# Designing an antibody against an EfeO-type cupredoxin-like protein

The target is an EfeO-type cupredoxin-like domain-containing protein.

Target sequence: MKKFLLLPLLLSASLPALADTPTFEITIKDHQFNPAHLEIPAHQQVKLVVKNLDDTAEEFEGEDFHAEKVVAGNSQITVLVGPFGPGEFEFFGEFHEDTAQGSLIVK

Starting antibody Fv, numbered sequentially along each chain: VH: QITLKESGPTLVKPTQTLTLTCTFSGFSLSTKGTIFSWIRQPPGKALEWLASIYSSDRTKNNPSLKSRLTVTKDTSKNQVVLTMTNMDPVDTATYYCARSYVGGEYLTGLDVWGQGTLVTVSS VL: DIQMTQSPSSLSTSVGDRVTITCRASQGVNSNLAWYQQKPGKAPKLLIYAASRLQSGVASRFSGSGSGTDFTFTISSLQPEDVATYFCQQVQEFPWTFGQGTKLEIK

Folding the sequences together gives this model.
Amino acid sequence: MKKFLLLPLLLSASLPALADTPTFEITIKDHQFNPAHLEIPAHQQVKLVVKNLDDTAEEFEGEDFHAEKVVAGNSQITVLVGPFGPGEFEFFGEFHEDTAQGSLIVK
Amino acid sequence: QITLKESGPTLVKPTQTLTLTCTFSGFSLSTKGTIFSWIRQPPGKALEWLASIYSSDRTKNNPSLKSRLTVTKDTSKNQVVLTMTNMDPVDTATYYCARSYVGGEYLTGLDVWGQGTLVTVSS
Amino acid sequence: DIQMTQSPSSLSTSVGDRVTITCRASQGVNSNLAWYQQKPGKAPKLLIYAASRLQSGVASRFSGSGSGTDFTFTISSLQPEDVATYFCQQVQEFPWTFGQGTKLEIK
């Protein structure tokens, strides 16, 4: 009697991952953005997480992408941006506009 | 003490332009984190935000009224000025100037208000 | 635009009673919510900011709670001088918007 060894092929069927909105982080410290110039992909919506590491509130402003949101000290906000074609889109901190300057570099 | 006081006409005819002045004292116009706002309240109704001006001279206007509103600041006179064009009887309201402030972790609400001025729009 | 809905529209209760007023935002406002008291013929008075922070010089019987979309204003023991209309306001983003108000009376 020849034993046929049927080895069960364990195929782990991974569910296709749903595409997530790309997430990017900007921090505010000493009334300055880091990074001051953030690269984001063109032609898709992205999520910006703006973390305020200062003890004072700030207002995140991006006129070209319609953002004007208050972020409390030691807190964060989320801003949805795009989709945009390639370009550079400025943002600033309204309460410290002399120092809190930056841009989104869309490529 | 921080004080705000509205001044201007109390009666305006339809189609005319309203100009209101807010005179304030007790703090510097250049204080960062200060926002001056114009708010109105029709008799017996909710408050409506009209416009704000920052210490930087940047302005924000209510989009439902934006083409009618202009806010300016005169630092030499400690004044903020609201101009509202093409007045209509539905614009009859008490008009307030108020300020908000960020000196710490949170933006305050409107912590100092003027007494308000009733503007009636009628033939 | 963020719409603010208050309830109840009016309230009649007795001196010493606990008063609760609610405010709901149509979109999340984090903790960027203020409460005001307005007496007839007077300008509003700020009571609470940042949802739960008591304004300087305001009696400790006033309090606020909540975050996101659902907010509660409480008077722990109603006093005769608390007869007024109460409004919530969001300051998360422009246009800043107010609730329709809650008229508070004493029986």

Nothing here is measured in a lab: the structures are computed, and every outcome is a prediction drawn from them.

## Light-chain CDR3 and the heavy-chain loops

Is the light-chain p.Phe94Arg mutant an improvement over the starting design for binding the target?

Prediction: Yes, an improvement. In light-chain CDR3, Phe94 only grazes the target's Glu59 and Glu68, whereas arginine forms a salt bridge with Glu59. A phenyl ring has little to offer carboxylates, so a long, positively charged side chain is probably the better match. This mutant becomes the current lead.

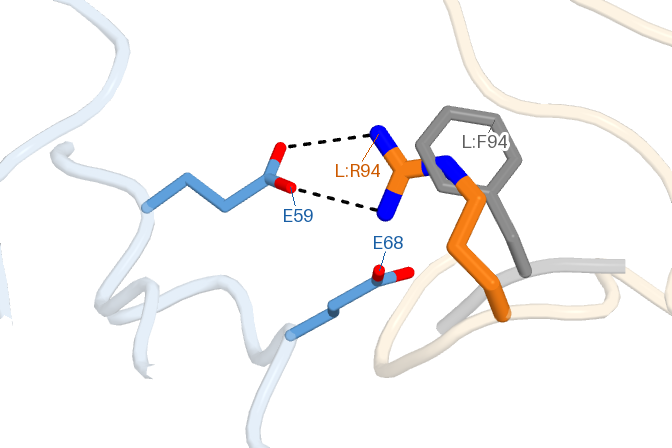
Light-chain p.Phe94Arg beside target Glu59 and Glu68, with the old side chain in gray, the new one in orange and target residues in blue. These views use one predicted model apiece and draw its polar contacts as dashes; some don't hold up in repeat predictions, and the text doesn't count them.

What do heavy-chain p.Gly103Pro and p.Tyr106Glu together mean for target engagement?

Prediction: Probably weaker engagement. In heavy-chain CDR3, Tyr106 rests against target Ala72, while glutamate merely brushes Ala57 and Ala72. Proline loses the faint contact that Gly103 has with target Thr56. Nearby, heavy-chain Glu105 gains a hydrogen bond to target Asn74 but sits close to the similarly charged Asp55. Lost packing, repulsion or a stiffer loop could each contribute, and neither change is kept.

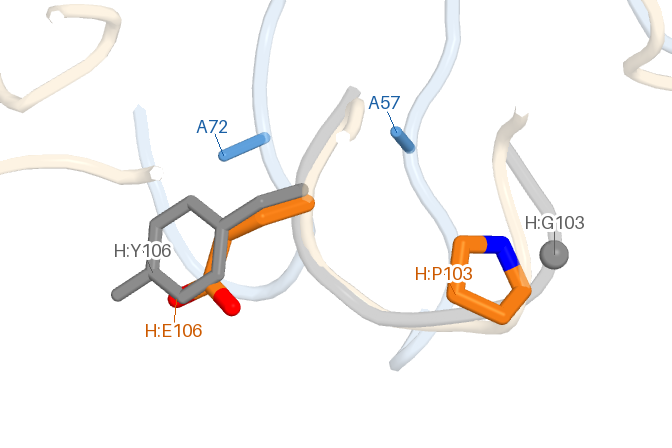
Heavy-chain p.Tyr106Glu and p.Gly103Pro with target Ala57 and Ala72.

Which is expected to bind more tightly, the heavy-chain p.Arg58Tyr mutant or the current lead?

Prediction: The current lead, by a wide margin. Arg58, in heavy-chain CDR2, lies against target Phe92 and Glu94 and forms salt bridges with Glu94 and Glu97. Tyrosine preserves the packing but cannot pair with those charges, and a new hydrogen bond from heavy-chain Ser56 to target Glu97 does not compensate. The positive charge appears to be what matters, and arginine stays.

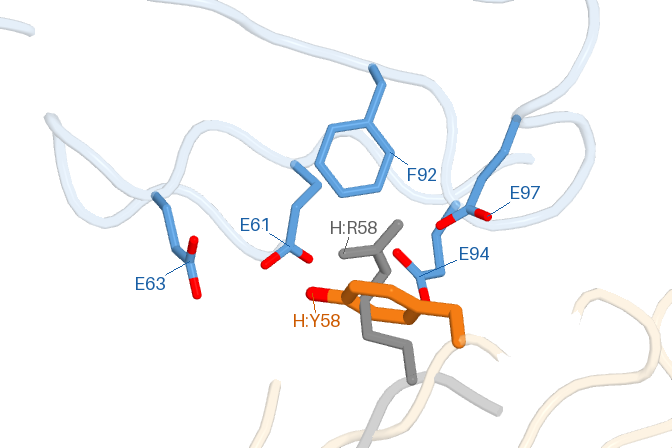
Heavy-chain p.Arg58Tyr with target Glu61, Glu63, Phe92, Glu94 and Glu97.

Is the heavy-chain p.Tyr106Lys mutant better, worse or the same as the current lead for binding?

Prediction: Worse. Lysine still meets target Ala72, as tyrosine does, but heavy-chain Val102 loses its packing against target Ala57. The aromatic ring may help hold the loop in shape in a way that a flexible, charged side chain cannot. Tyr106 is retained.

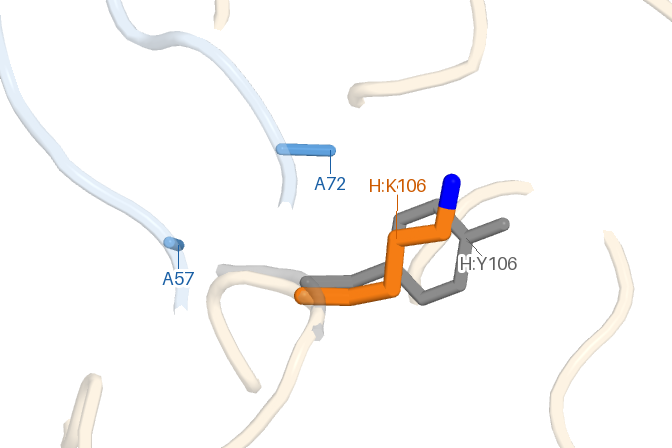
Heavy-chain p.Tyr106Lys with target Ala57 and Ala72.

Is binding worse or better with heavy-chain p.Leu107Val and light-chain p.Arg94Tyr?

Prediction: Worse. Valine keeps the contact of heavy-chain Leu107 with target Val70 and adds Phe95, though heavy-chain Val102 again stops packing against target Ala57. On the light chain, tyrosine gives up the salt bridge to target Glu59 and only skims Glu59 and Glu68, much like the original phenylalanine. That lost bridge is a plausible cause, but the paired changes cannot be separated. Both are dropped.

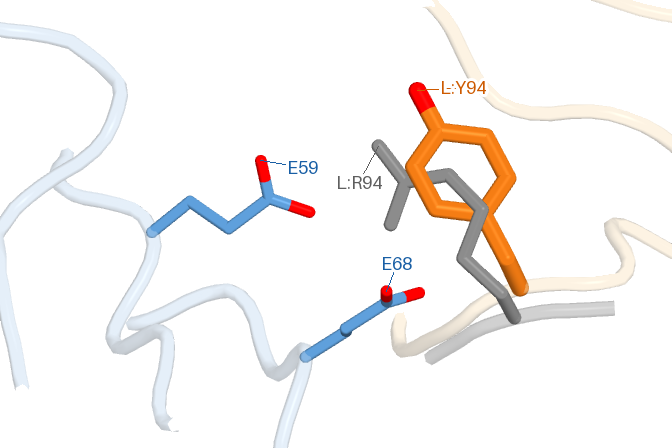
Light-chain p.Arg94Tyr with target Glu59 and Glu68.

Is heavy-chain p.Val102Leu likely to harm binding?

Prediction: Yes, likely harmful. Valine in this CDR3 position nestles against target Ala57 and Phe95. Leucine keeps both and also reaches Glu58, so the contacts alone do not explain the decline. The longer side chain may crowd the site, a reminder that touching more of the target need not mean fitting it better. Valine stays.

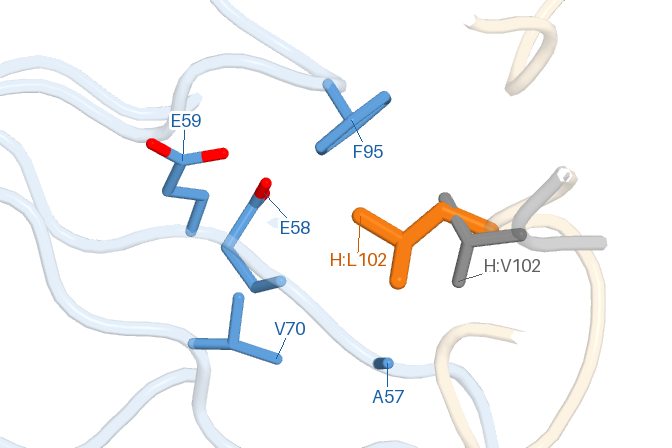
Heavy-chain p.Val102Leu with target Ala57, Glu58, Glu59, Val70 and Phe95.

Does the light-chain p.Arg94Glu mutant improve on the current lead for binding?

Prediction: No, it is a step backward. Reversing the charge removes the salt bridge to target Glu59 and places a carboxylate near Glu59, Glu61 and Glu68, where it is presumably repelled. Arginine, which is kept, now outperforms phenylalanine and glutamate in direct comparisons, suggesting that this acidic patch favors a positive partner.

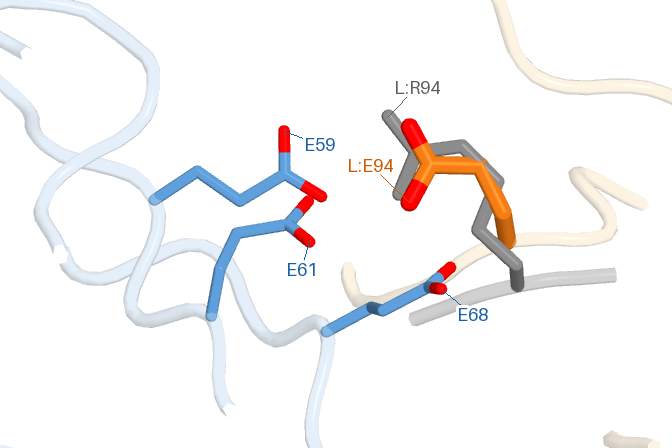
Light-chain p.Arg94Glu with target Glu59, Glu61 and Glu68.

What happens to target engagement with heavy-chain p.Arg58Glu and light-chain p.Glu93Tyr?

Prediction: Probably much weaker engagement. In the current lead, heavy-chain Arg58 pairs with target Glu94 and Glu97, and light-chain Glu93 pairs with target Lys69. The mutant cannot be placed reliably on the target, so its contacts are unknown. Chemically, one change puts an acid among acids and the other removes the lysine's charged partner, but their shares of the damage are unresolved. Neither is carried forward.

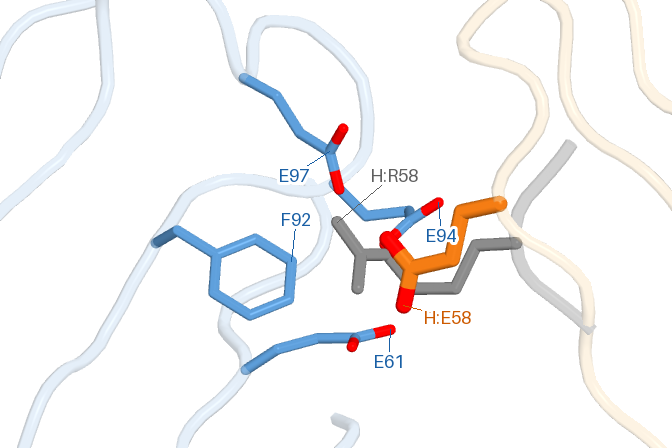
Heavy-chain p.Arg58Glu with target Glu61, Phe92, Glu94 and Glu97.

## The CDR1 loops and heavy-chain CDR3

Which should bind more tightly, the current lead or a mutant with light-chain p.Asn30Gln and p.Asn32Phe?

Prediction: The mutant. Both CDR1 asparagines make only glancing contact, Asn30 with target Gln76 and Ile77, and Asn32 with target Val70. The longer glutamine hydrogen-bonds to the backbone of Gln76, while phenylalanine covers Val70, Val71 and Ala72. Light-chain Gln92 also gains packing against target Lys69. Burying a hydrophobic stretch and reaching a backbone partner could both help, and the changes enter the current lead together.

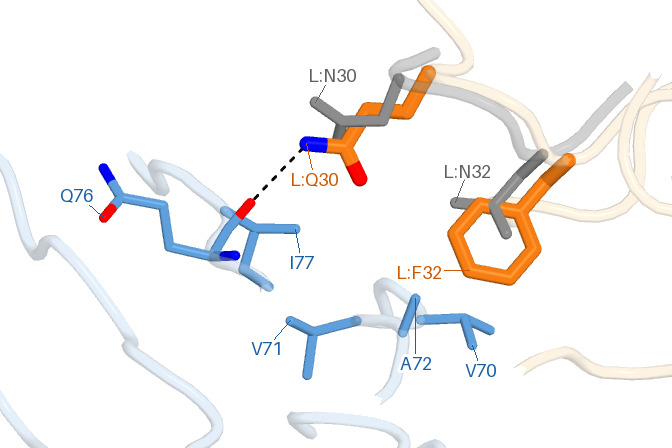
Light-chain p.Asn32Phe and p.Asn30Gln with target Val70, Val71, Ala72, Gln76 and Ile77.

Is a mutant with heavy-chain p.Gly33Glu and p.Gly103Ser better, worse or the same as the current lead for binding?

Prediction: Better. Gly33 in heavy-chain CDR1 has no lasting contact with the target, but glutamate lies against Phe95 and His96 and hydrogen-bonds to the histidine. In CDR3, serine loses the light touch of Gly103 on target Thr56, while heavy-chain Glu105 gains a hydrogen bond to target Asn74. The new CDR1 contacts offer the most visible explanation, although serine could act through loop shape. Both changes join the current lead.

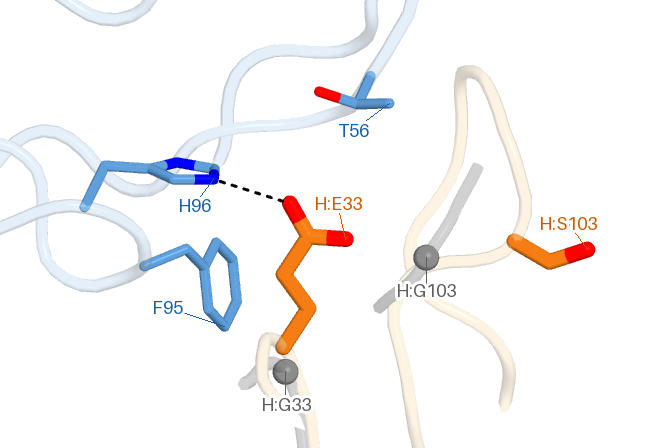
Heavy-chain p.Gly33Glu and p.Gly103Ser with target Thr56, Phe95 and His96.

Is binding worse or better with heavy-chain p.Val102Ala?

Prediction: Neither; it is about unchanged. Alanine keeps valine's contact with target Phe95 but lets go of Ala57. Heavy-chain Glu33 also loses its packing against target His96, and heavy-chain Glu105 its hydrogen bond to target Asn74, at no evident cost. Taken with the leucine result, this suggests that the position tolerates shrinking more readily than growing. The current lead keeps valine.

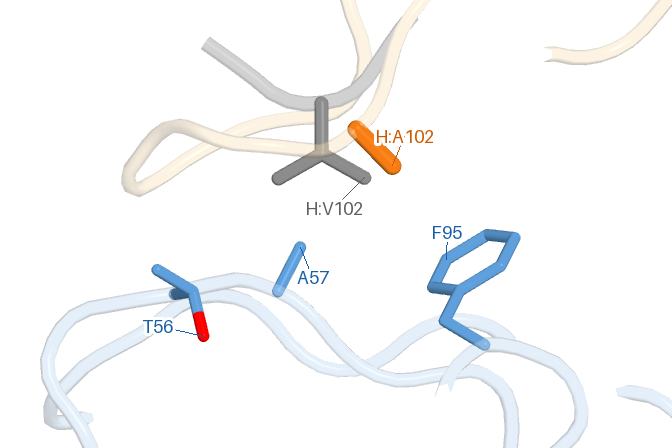
Heavy-chain p.Val102Ala with target Thr56, Ala57 and Phe95.

Is heavy-chain p.Thr34Val likely to harm binding?

Prediction: No, likely neutral. Neither threonine nor valine makes a persistent contact with the target from this CDR1 position. The two are similar in size and branching, so exchanging a hydroxyl for a methyl group probably disturbs little. Threonine remains.

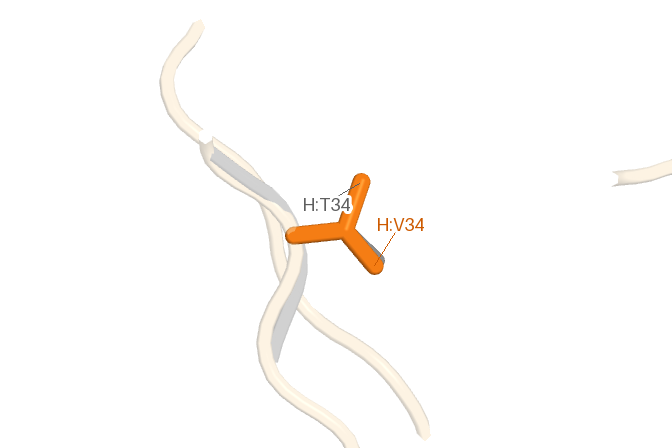
Heavy-chain p.Thr34Val, with no target residue near enough to be drawn.

## Heavy-chain CDR3 and light-chain position 32

Is the heavy-chain p.Gly104Ser mutant an improvement over the current lead for binding?

Prediction: No, it is a large step backward. Gly104 forms a hydrogen bond between its own backbone and that of target Ala57. With serine, the modelled complex is too uncertain for contacts to be read. Glycine permits close approaches and backbone angles that other residues resist, and this loop may depend on either. Glycine is kept.

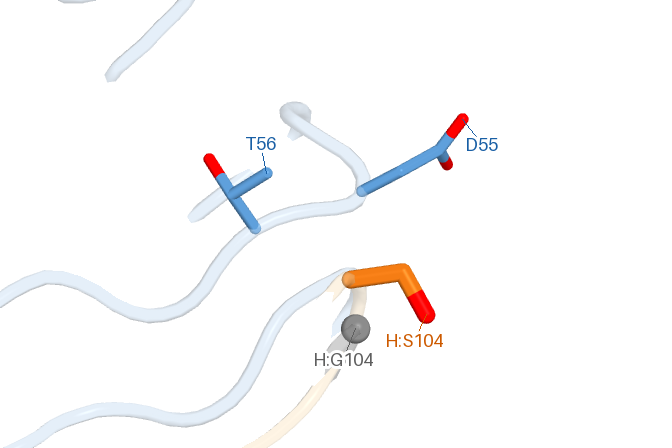
Heavy-chain p.Gly104Ser with target Asp55 and Thr56.

What is the consequence of light-chain p.Phe32Trp for target engagement?

Prediction: Probably much weaker engagement. Like phenylalanine, tryptophan covers target Val70, Val71 and Ala72, and it adds a hydrogen bond to the Val70 backbone. The losses lie elsewhere: light-chain Gln30 no longer bonds to the backbone of target Gln76, light-chain Gln92 loses its backbone pairing with target Val70, and heavy-chain Lys60 stops packing against target Glu68. The bigger ring may push the surrounding interface out of position. The change is rejected.

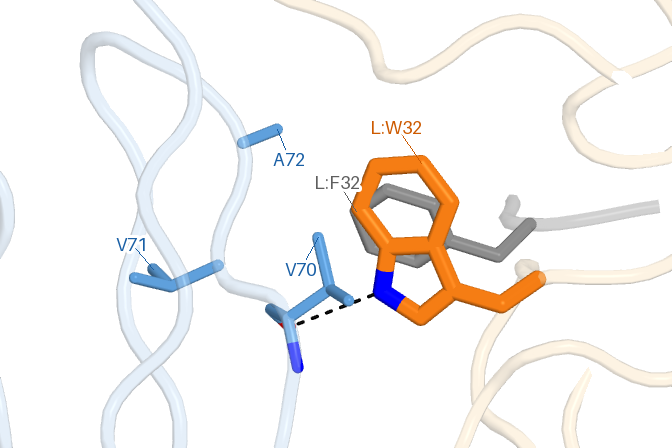
Light-chain p.Phe32Trp with target Val70, Val71 and Ala72.

Between the heavy-chain p.Glu105Lys mutant and the current lead, which is expected to bind more tightly?

Prediction: The mutant. Lysine retains glutamate's packing and backbone hydrogen bond with target Gly73, but loses the backbone bond with Asp55 and the hydrogen bond to Asn74. These contacts do not account for the gain. One possibility is that a positive charge sits more comfortably near Asp55 on this acidic target, even without a salt bridge. The mutant becomes the current lead.

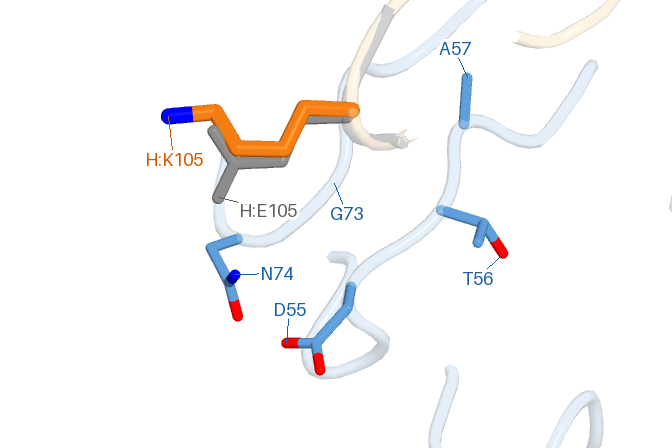
Heavy-chain p.Glu105Lys with target Asp55, Thr56, Ala57, Gly73 and Asn74.

Is the light-chain p.Phe32Ile mutant better, worse or the same as the current lead for binding?

Prediction: Far worse. Where phenylalanine spans target Val70, Val71 and Ala72, isoleucine reaches only Val70. Light-chain Gln92 also loses its packing against target Lys69 and Val70, and a backbone hydrogen bond gained between heavy-chain Lys105 and target Asp55 does not make up the difference. With tryptophan also faring badly, size and shape seem to matter beyond hydrophobicity. Phenylalanine stays.

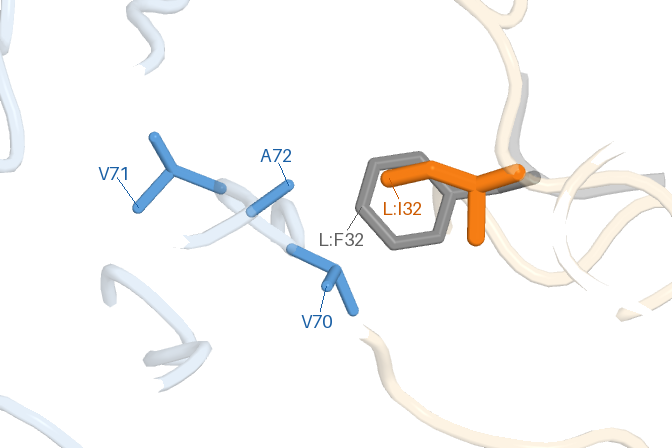
Light-chain p.Phe32Ile with target Val70, Val71 and Ala72.

## The whole interface

The best design overall carries heavy-chain p.Gly33Glu, p.Gly103Ser and p.Glu105Lys with light-chain p.Asn30Gln, p.Asn32Phe and p.Phe94Arg. It is predicted to bind far better than the starting design, and its interface is modelled with confidence.

Final sequence: VH: QITLKESGPTLVKPTQTLTLTCTFSGFSLSTKETIFSWIRQPPGKALEWLASIYSSDRTKNNPSLKSRLTVTKDTSKNQVVLTMTNMDPVDTATYYCARSYVSGKYLTGLDVWGQGTLVTVSS VL: DIQMTQSPSSLSTSVGDRVTITCRASQGVQSFLAWYQQKPGKAPKLLIYAASRLQSGVASRFSGSGSGTDFTFTISSLQPEDVATYFCQQVQERPWTFGQGTKLEIK

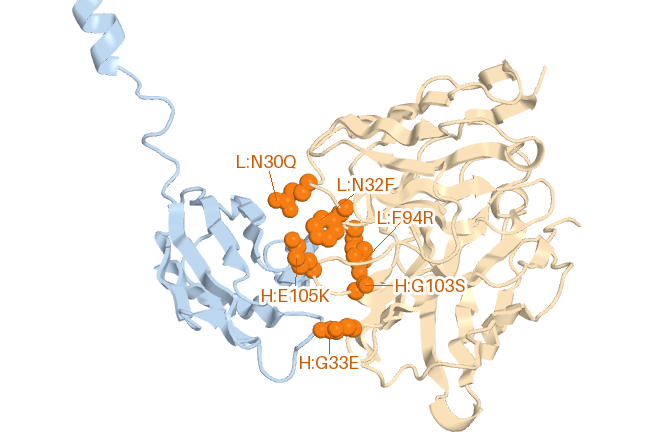
The final complex, with the target in pale blue, the antibody in pale orange and side chains that differ from the start as orange spheres.

The predictions favor positive side chains facing the target's acidic surface. In the final model, light-chain Arg94 pairs with target Glu59, and heavy-chain Arg58 with target Glu63 and Glu97. Heavy-chain Lys32 and Lys60 form further salt bridges, though neither is tested, and lysine is preferred to glutamate at heavy-chain position 105. Acids still have a place where the local partner suits them: light-chain Glu93 meets target Lys69, and heavy-chain Glu33 meets target His96.

Over the target's hydrophobic stretch from Val70 to Ala72, the predictions favor the aromatic rings of light-chain Phe32 and heavy-chain Tyr106, with light-chain Gln30 and Gln92 bonding to the target backbone nearby. Beside target Ala57 and Phe95, they favor a small hydrophobic residue, valine or alanine, at heavy-chain position 102, and glycine at heavy-chain position 104.

The changes to avoid are those that remove the positive charge from heavy-chain Arg58 or light-chain Arg94, put a charge in place of heavy-chain Tyr106, enlarge heavy-chain Val102 or Gly104, or exchange light-chain Phe32 for a bulkier ring or a shorter branched chain.